Swapping side chains on a minibinder for a DinB-like protein

The target is a DinB-like domain-containing protein, possibly a single domain of it: MSVFHQPLREQIEALVDEHRQALAASLDGLTEEQARRRLVPSRTTLLGLVKHATFVEKVWFDEAVTGRSRAEIGIPKTPDQSFILAGSDTIESVRNAYRKACESSRRAVEKIDLDDLLPGNRRGPLPLRWVYLHVLRELAQHCGHADILREQILAAE

The starting design is a minibinder of 92 residues: GFRFAPGASKLLLTRGDLEDAVFIVFDEIRKAKNDDEILEIARDAGQFFENERYREIMTEVFRANVGYVFKDDPSLARRALAAFDEVLGLYL

Folding the sequences together gives this model.
Amino acid sequence: MSVFHQPLREQIEALVDEHRQALAASLDGLTEEQARRRLVPSRTTLLGLVKHATFVEKVWFDEAVTGRSRAEIGIPKTPDQSFILAGSDTIESVRNAYRKACESSRRAVEKIDLDDLLPGNRRGPLPLRWVYLHVLRELAQHCGHADILREQILAAE
Amino acid sequence: GFRFAPGASKLLLTRGDLEDAVFIVFDEIRKAKNDDEILEIARDAGQFFENERYREIMTEVFRANVGYVFKDDPSLARRALAAFDEVLGLYL
């Protein structure tokens, strides 16, 4: 109820945070094998989706904000590469990195207004409001992917 | 040389993921030294075209933005579009 009547910025942030939380929670109660399981014809795994979401956070709330290169930030050059799991990646490490990236994202834009331009994306300067809407769209689709993968994992018990 | 990961079309990608990929292609084309390099870049991006939905989205995004991205070099815009269309034709 209270969010329905908040200013636009608070509404957008609440919806983005809801999806951030939902994606992180999609790994709850799973084994490492379940998180890495290939359940669809694509090579997408649930753990890979959360790792990719960390990349999305850093592209839009680090690269776009700071102009640092993806190499300097420590993320891959392309979104497809961000799904690739290392042997050392675990539910704990990937989920913790995601939550840490989300907190860094909140801090990075805390004092930036919705109409302020973020300088660092290759499309040129972009207003924070567009970046928020883009990230919300991205998270909503990937949360849908995660829900289906999780349903399949749990049904196979 | 720049390359997308092998099997890039074999991921559950969003429109946003595909938009990022197209703008990376534009950056690589801007760096290209000749038309052979432009075509190599376009061929690598063509991996996504194995998926009909990704092909449609990337085509829409590429065509909508190529003129703006290369507004200061209309010849490069035309050559980029020609290379993209050549590769697209392999999947139609």

The site combines helices and loops of the target. The binder's opening loop runs past target Arg43, Thr44, Thr78, Asp80 and Phe83, and its first helix faces target His52, His142, Pro79 and the arginines at 70, 122, 123 and 137. All structures and binding effects described here are computed, not measured. Each mutant carries one swap and is compared with the reference, the best design so far, which is initially the starting design.

Swapping binder Glu19 to Gln is predicted to reduce binding sharply. Glu19, on the first helix, forms salt bridges with target Arg123 and Arg137, whereas the mutant cannot be placed on the target with confidence. Gln is nearly the same shape but neutral, so the missing charge is the likely cause.

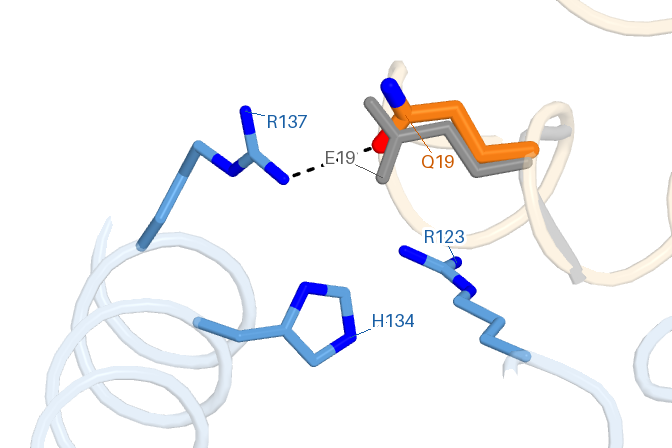
Glu19 to Gln near target Arg123, His134 and Arg137, with the old side chain gray, the new one orange and target residues blue. In every panel, a dashed line is a polar contact in that particular model; a bond that most other predictions lack is treated as absent in the text.

After Leu11 to Thr, the binder is expected to lose affinity. This loop leucine rests against target Arg43, Asp80 and Phe83, and no reliable pose emerges with Thr. A shorter, more polar side chain probably cannot fill the same space.

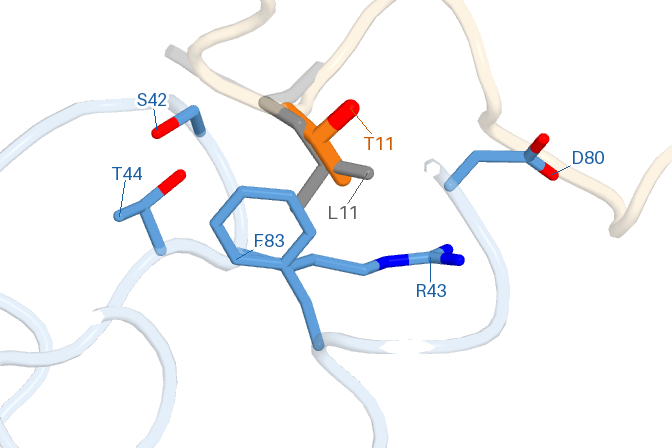
Leu11 to Thr near target Ser42, Arg43, Thr44, Asp80 and Phe83.

For Leu12 to Thr, the computed outcome is a large loss of binding. Leu12 lies against target Thr44 and His145 and makes a backbone hydrogen bond to Thr44. The mutant's placement is uncertain. Since Thr could offer the same backbone bond, the leucine side chain seems to be what holds this stretch of loop in place.

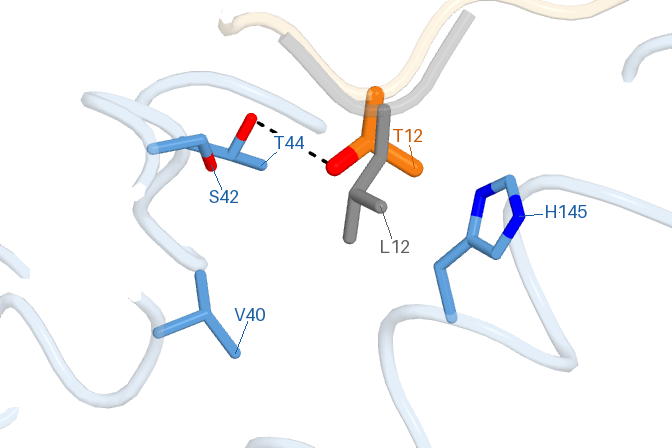
Leu12 to Thr near target Val40, Ser42, Thr44 and His145.

What Leu13 to Ser does to predicted binding is weaken it. Leu13 continues the loop and leans on target Phe83, while the Ser mutant finds no convincing fit. A small hydroxyl side chain is presumably a poor replacement for a hydrocarbon beside an aromatic ring.

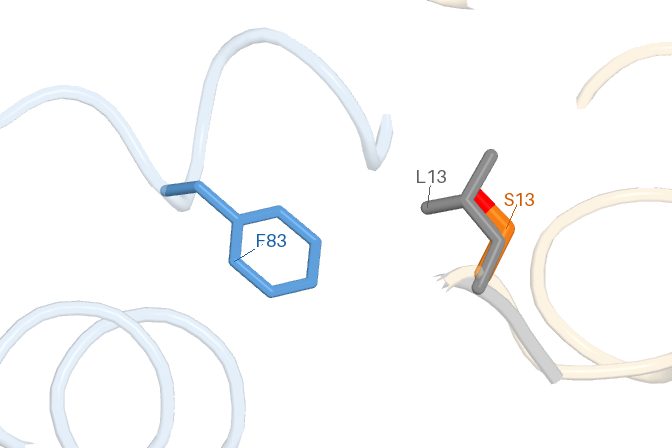
Leu13 to Ser near target Phe83.

With Phe4 swapped to Tyr, modelled affinity falls below the reference. Both rings, near the start of the loop, sit against target Thr78 and Asp80. The mutant even adds contacts, with binder Ala5 touching target Gln81 and binder Asp17 making a backbone hydrogen bond with target Glu138. The contacts do not explain the loss, and show that more of them need not mean a better design.

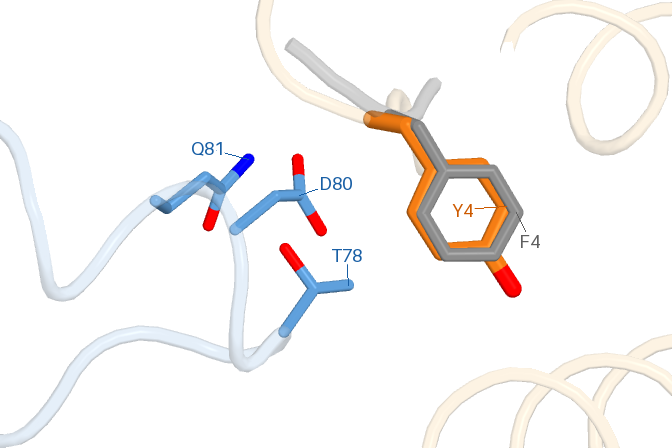
Phe4 to Tyr near target Thr78, Asp80 and Gln81.

The predicted result of Asp20 to Ile is much weaker engagement. On the first helix, Asp20 forms a salt bridge with target Arg70 and nestles against Pro79. The Ile mutant has no dependable pose. Its hydrocarbon might suit the proline, but cannot pair with the arginine.

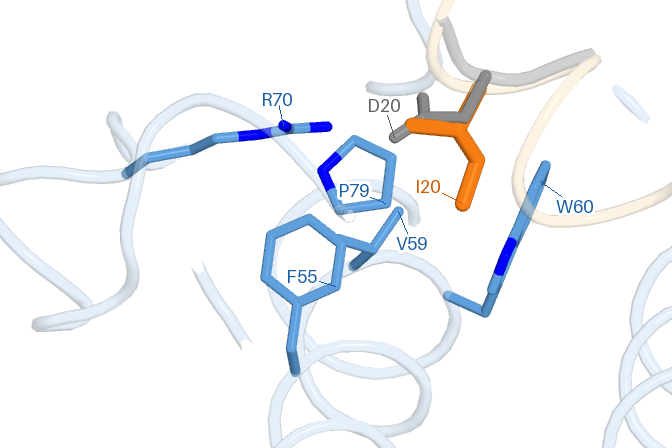
Asp20 to Ile near target Phe55, Val59, Trp60, Arg70 and Pro79.

Changing Asp20 to Gly is computed to cut binding steeply. Again no clear pose replaces the contacts with target Arg70 and Pro79. Gly can destabilize a helix, but a bulky residue and a minimal one fare similarly here, which points to the lost carboxylate as the shared cause.

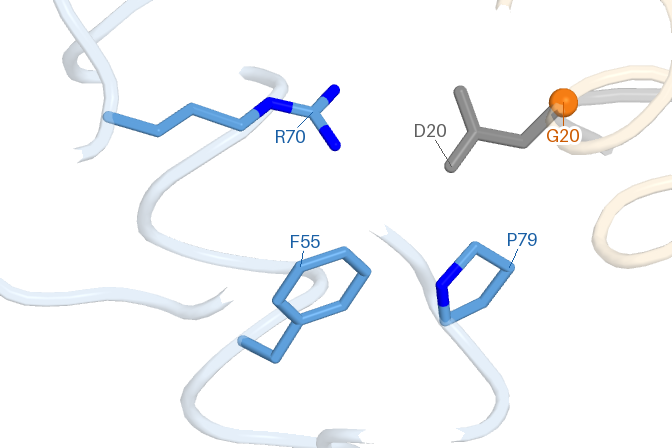
Asp20 to Gly near target Phe55, Arg70 and Pro79.

After Phe48 to Met, the binder shows a large drop in predicted affinity. Phe48 belongs to the second helix and only grazes target Asp80, yet the mutant's position on the target becomes uncertain. So slight a contact does not account for this. The ring may instead support the binder's own structure.

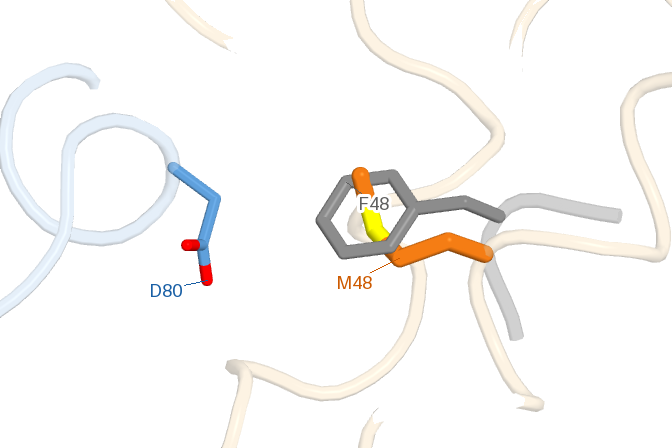
Phe48 to Met near target Asp80.

For Phe26 to Tyr, the modelled outcome is essentially no change in binding. Neither residue makes lasting contact with the target from this spot on the first helix, so the added hydroxyl apparently has little to gain or disturb. The reference keeps Phe26.

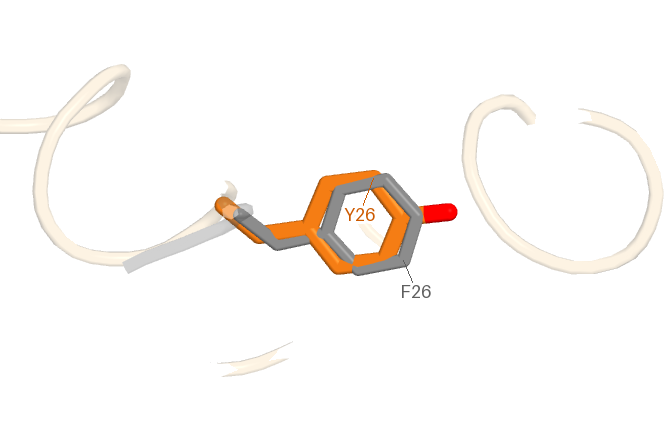
Phe26 to Tyr, with no target residue close enough to be drawn.

The Ala8 to Leu swap is expected to weaken binding greatly. Ala8 sits in the loop against target Asp80, and with Leu there is no trustworthy pose. A space that suits a methyl group may be too tight for leucine, especially beside a charged residue.

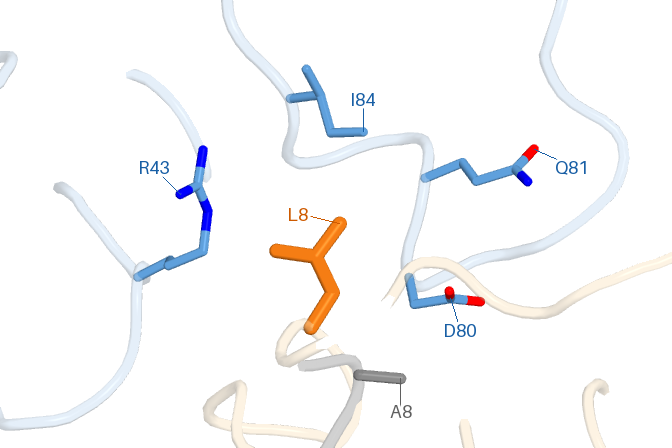
Ala8 to Leu near target Arg43, Asp80, Gln81 and Ile84.

After Phe48 to Gln, predicted affinity is lower than that of the reference. The faint contact with target Asp80 again gives way to an uncertain pose. Polar Gln costs less than nonpolar Met, so hydrophobicity alone cannot be the explanation. Both lack the ring, whose shape may be what matters.

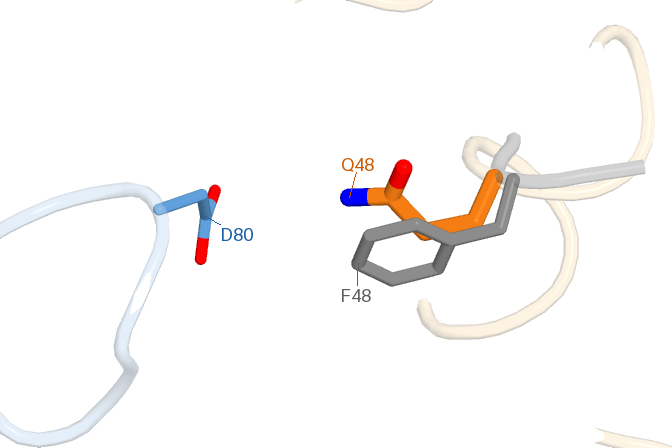
Phe48 to Gln near target Asp80.

The computed outcome of Thr14 to Ser is improved binding. Just before the first helix, Thr14 hydrogen bonds to target Glu138 and presses against Glu138, Gln141 and His142. Ser keeps the hydrogen bond and the contacts with Gln141 and His142, giving up only the packing against Glu138, while binder Arg15 gains a backbone hydrogen bond with Gln141. Removing the methyl group may let the chain settle more comfortably. This mutant becomes the reference.

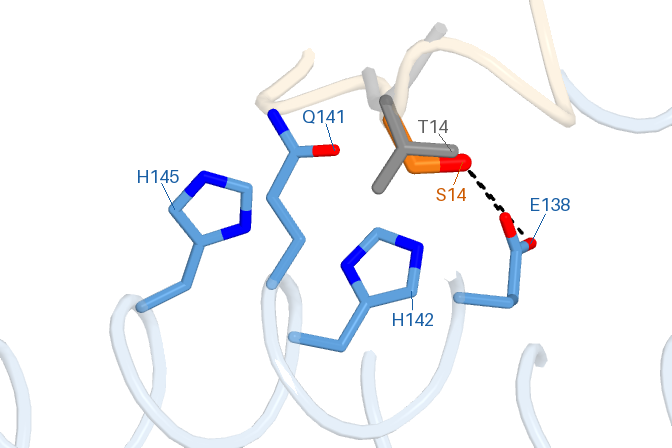
Thr14 to Ser near target Glu138, Gln141, His142 and His145.

What Lys10 to Asp does to predicted binding is strengthen it greatly. In the loop, Lys10 lies against target Arg43, and their backbones share a hydrogen bond. Asp keeps that bond but rests on target Ser42 instead. Binder Gly7 gains a backbone hydrogen bond with Arg43, while binder Ala5 loses one with target Asp80. Removing a positive charge beside an arginine may help, as may the way the short side chain seats the loop. Asp10 joins Ser14 in the reference.

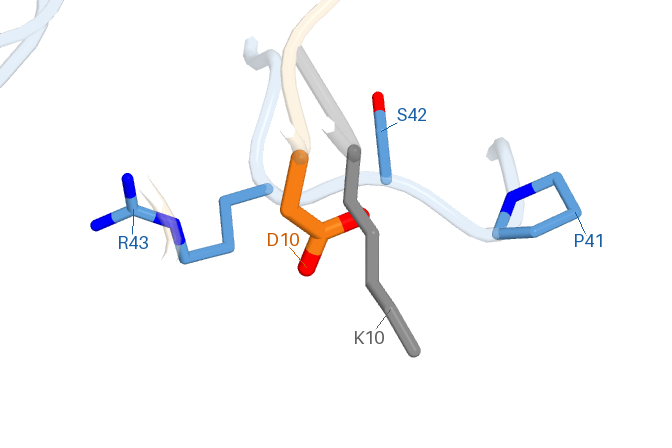
Lys10 to Asp near target Pro41, Ser42 and Arg43.

After Ala21 to Val, the binder is expected to gain affinity. Ala21, on the first helix, has no consistent contact with the target, whereas Val reaches target Pro79. The extra methyl groups probably fill a small gap beside the nonpolar proline ring. Val21 is carried into the reference with Asp10 and Ser14.

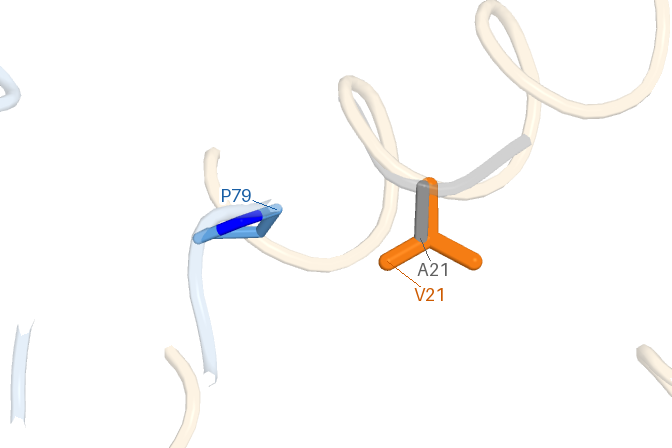
Ala21 to Val near target Pro79.

For Asp10 to Glu, the predicted result is a large loss of binding. Glu keeps the backbone bond to target Arg43, but the contact with Ser42 disappears, as does the bond from binder Gly7 to Arg43. Binder Arg3 gains a backbone hydrogen bond with target Gln81, binder Ala5 regains its bond with target Asp80, and binder Phe4 touches Asp80, much as in the starting design. Asp and Glu carry the same charge, so charge alone cannot explain the benefit of Asp. Its shorter reach appears to matter, and it stays in the reference.

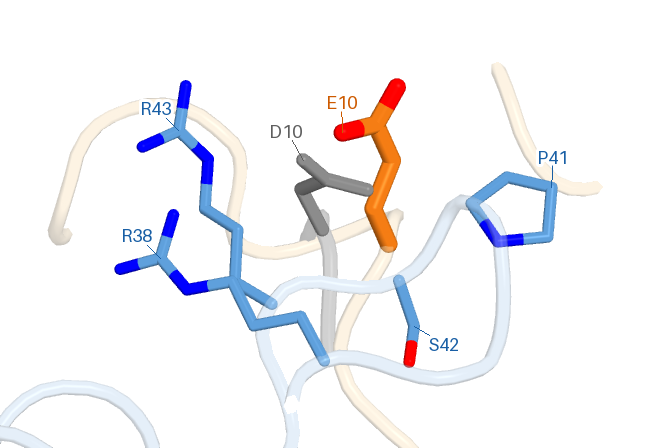
Asp10 to Glu near target Arg38, Pro41, Ser42 and Arg43.

The best design overall combines Lys10 to Asp, Thr14 to Ser and Ala21 to Val. It has a confidently modelled interface and is predicted to bind far better than the starting design.

Its sequence is: GFRFAPGASDLLLSRGDLEDVVFIVFDEIRKAKNDDEILEIARDAGQFFENERYREIMTEVFRANVGYVFKDDPSLARRALAAFDEVLGLYL

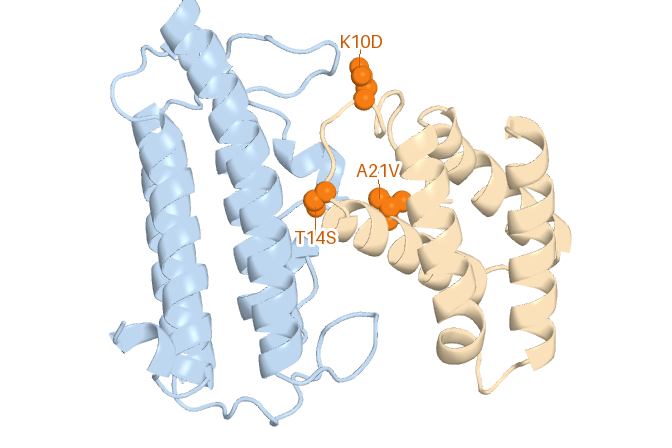
The final complex, with the target pale blue, the binder pale orange and the side chains that differ from the start as orange spheres.

For this target, the predictions favor a binder with a closely fitted loop followed by a helix bearing acidic side chains. The loop does best with leucines at 11, 12 and 13, against target Arg43, Thr44, Phe83 and His145, and with compact residues nearby: Ala8 beside target Asp80, Asp10 beside target Ser42, and Ser14 offering a hydroxyl to target Glu138. On the helix, the preference is for Glu19 facing target Arg123 and Arg137, Asp20 facing target Arg70, and a modest hydrophobic residue, Val21, on target Pro79. Binder Asp17 bonds to target His52 and His142, and binder Phe23, Ile24 and Asp27 meet target Arg122, though no swap tests these positions.

The predictions argue against removing the charge at binder position 19 or 20, trading the loop leucines for small polar residues, putting a bulky residue at 8, or using the longer Lys or Glu at 10. They also favor keeping Phe at 4 and at 48, even though the contacts alone give little reason to do so.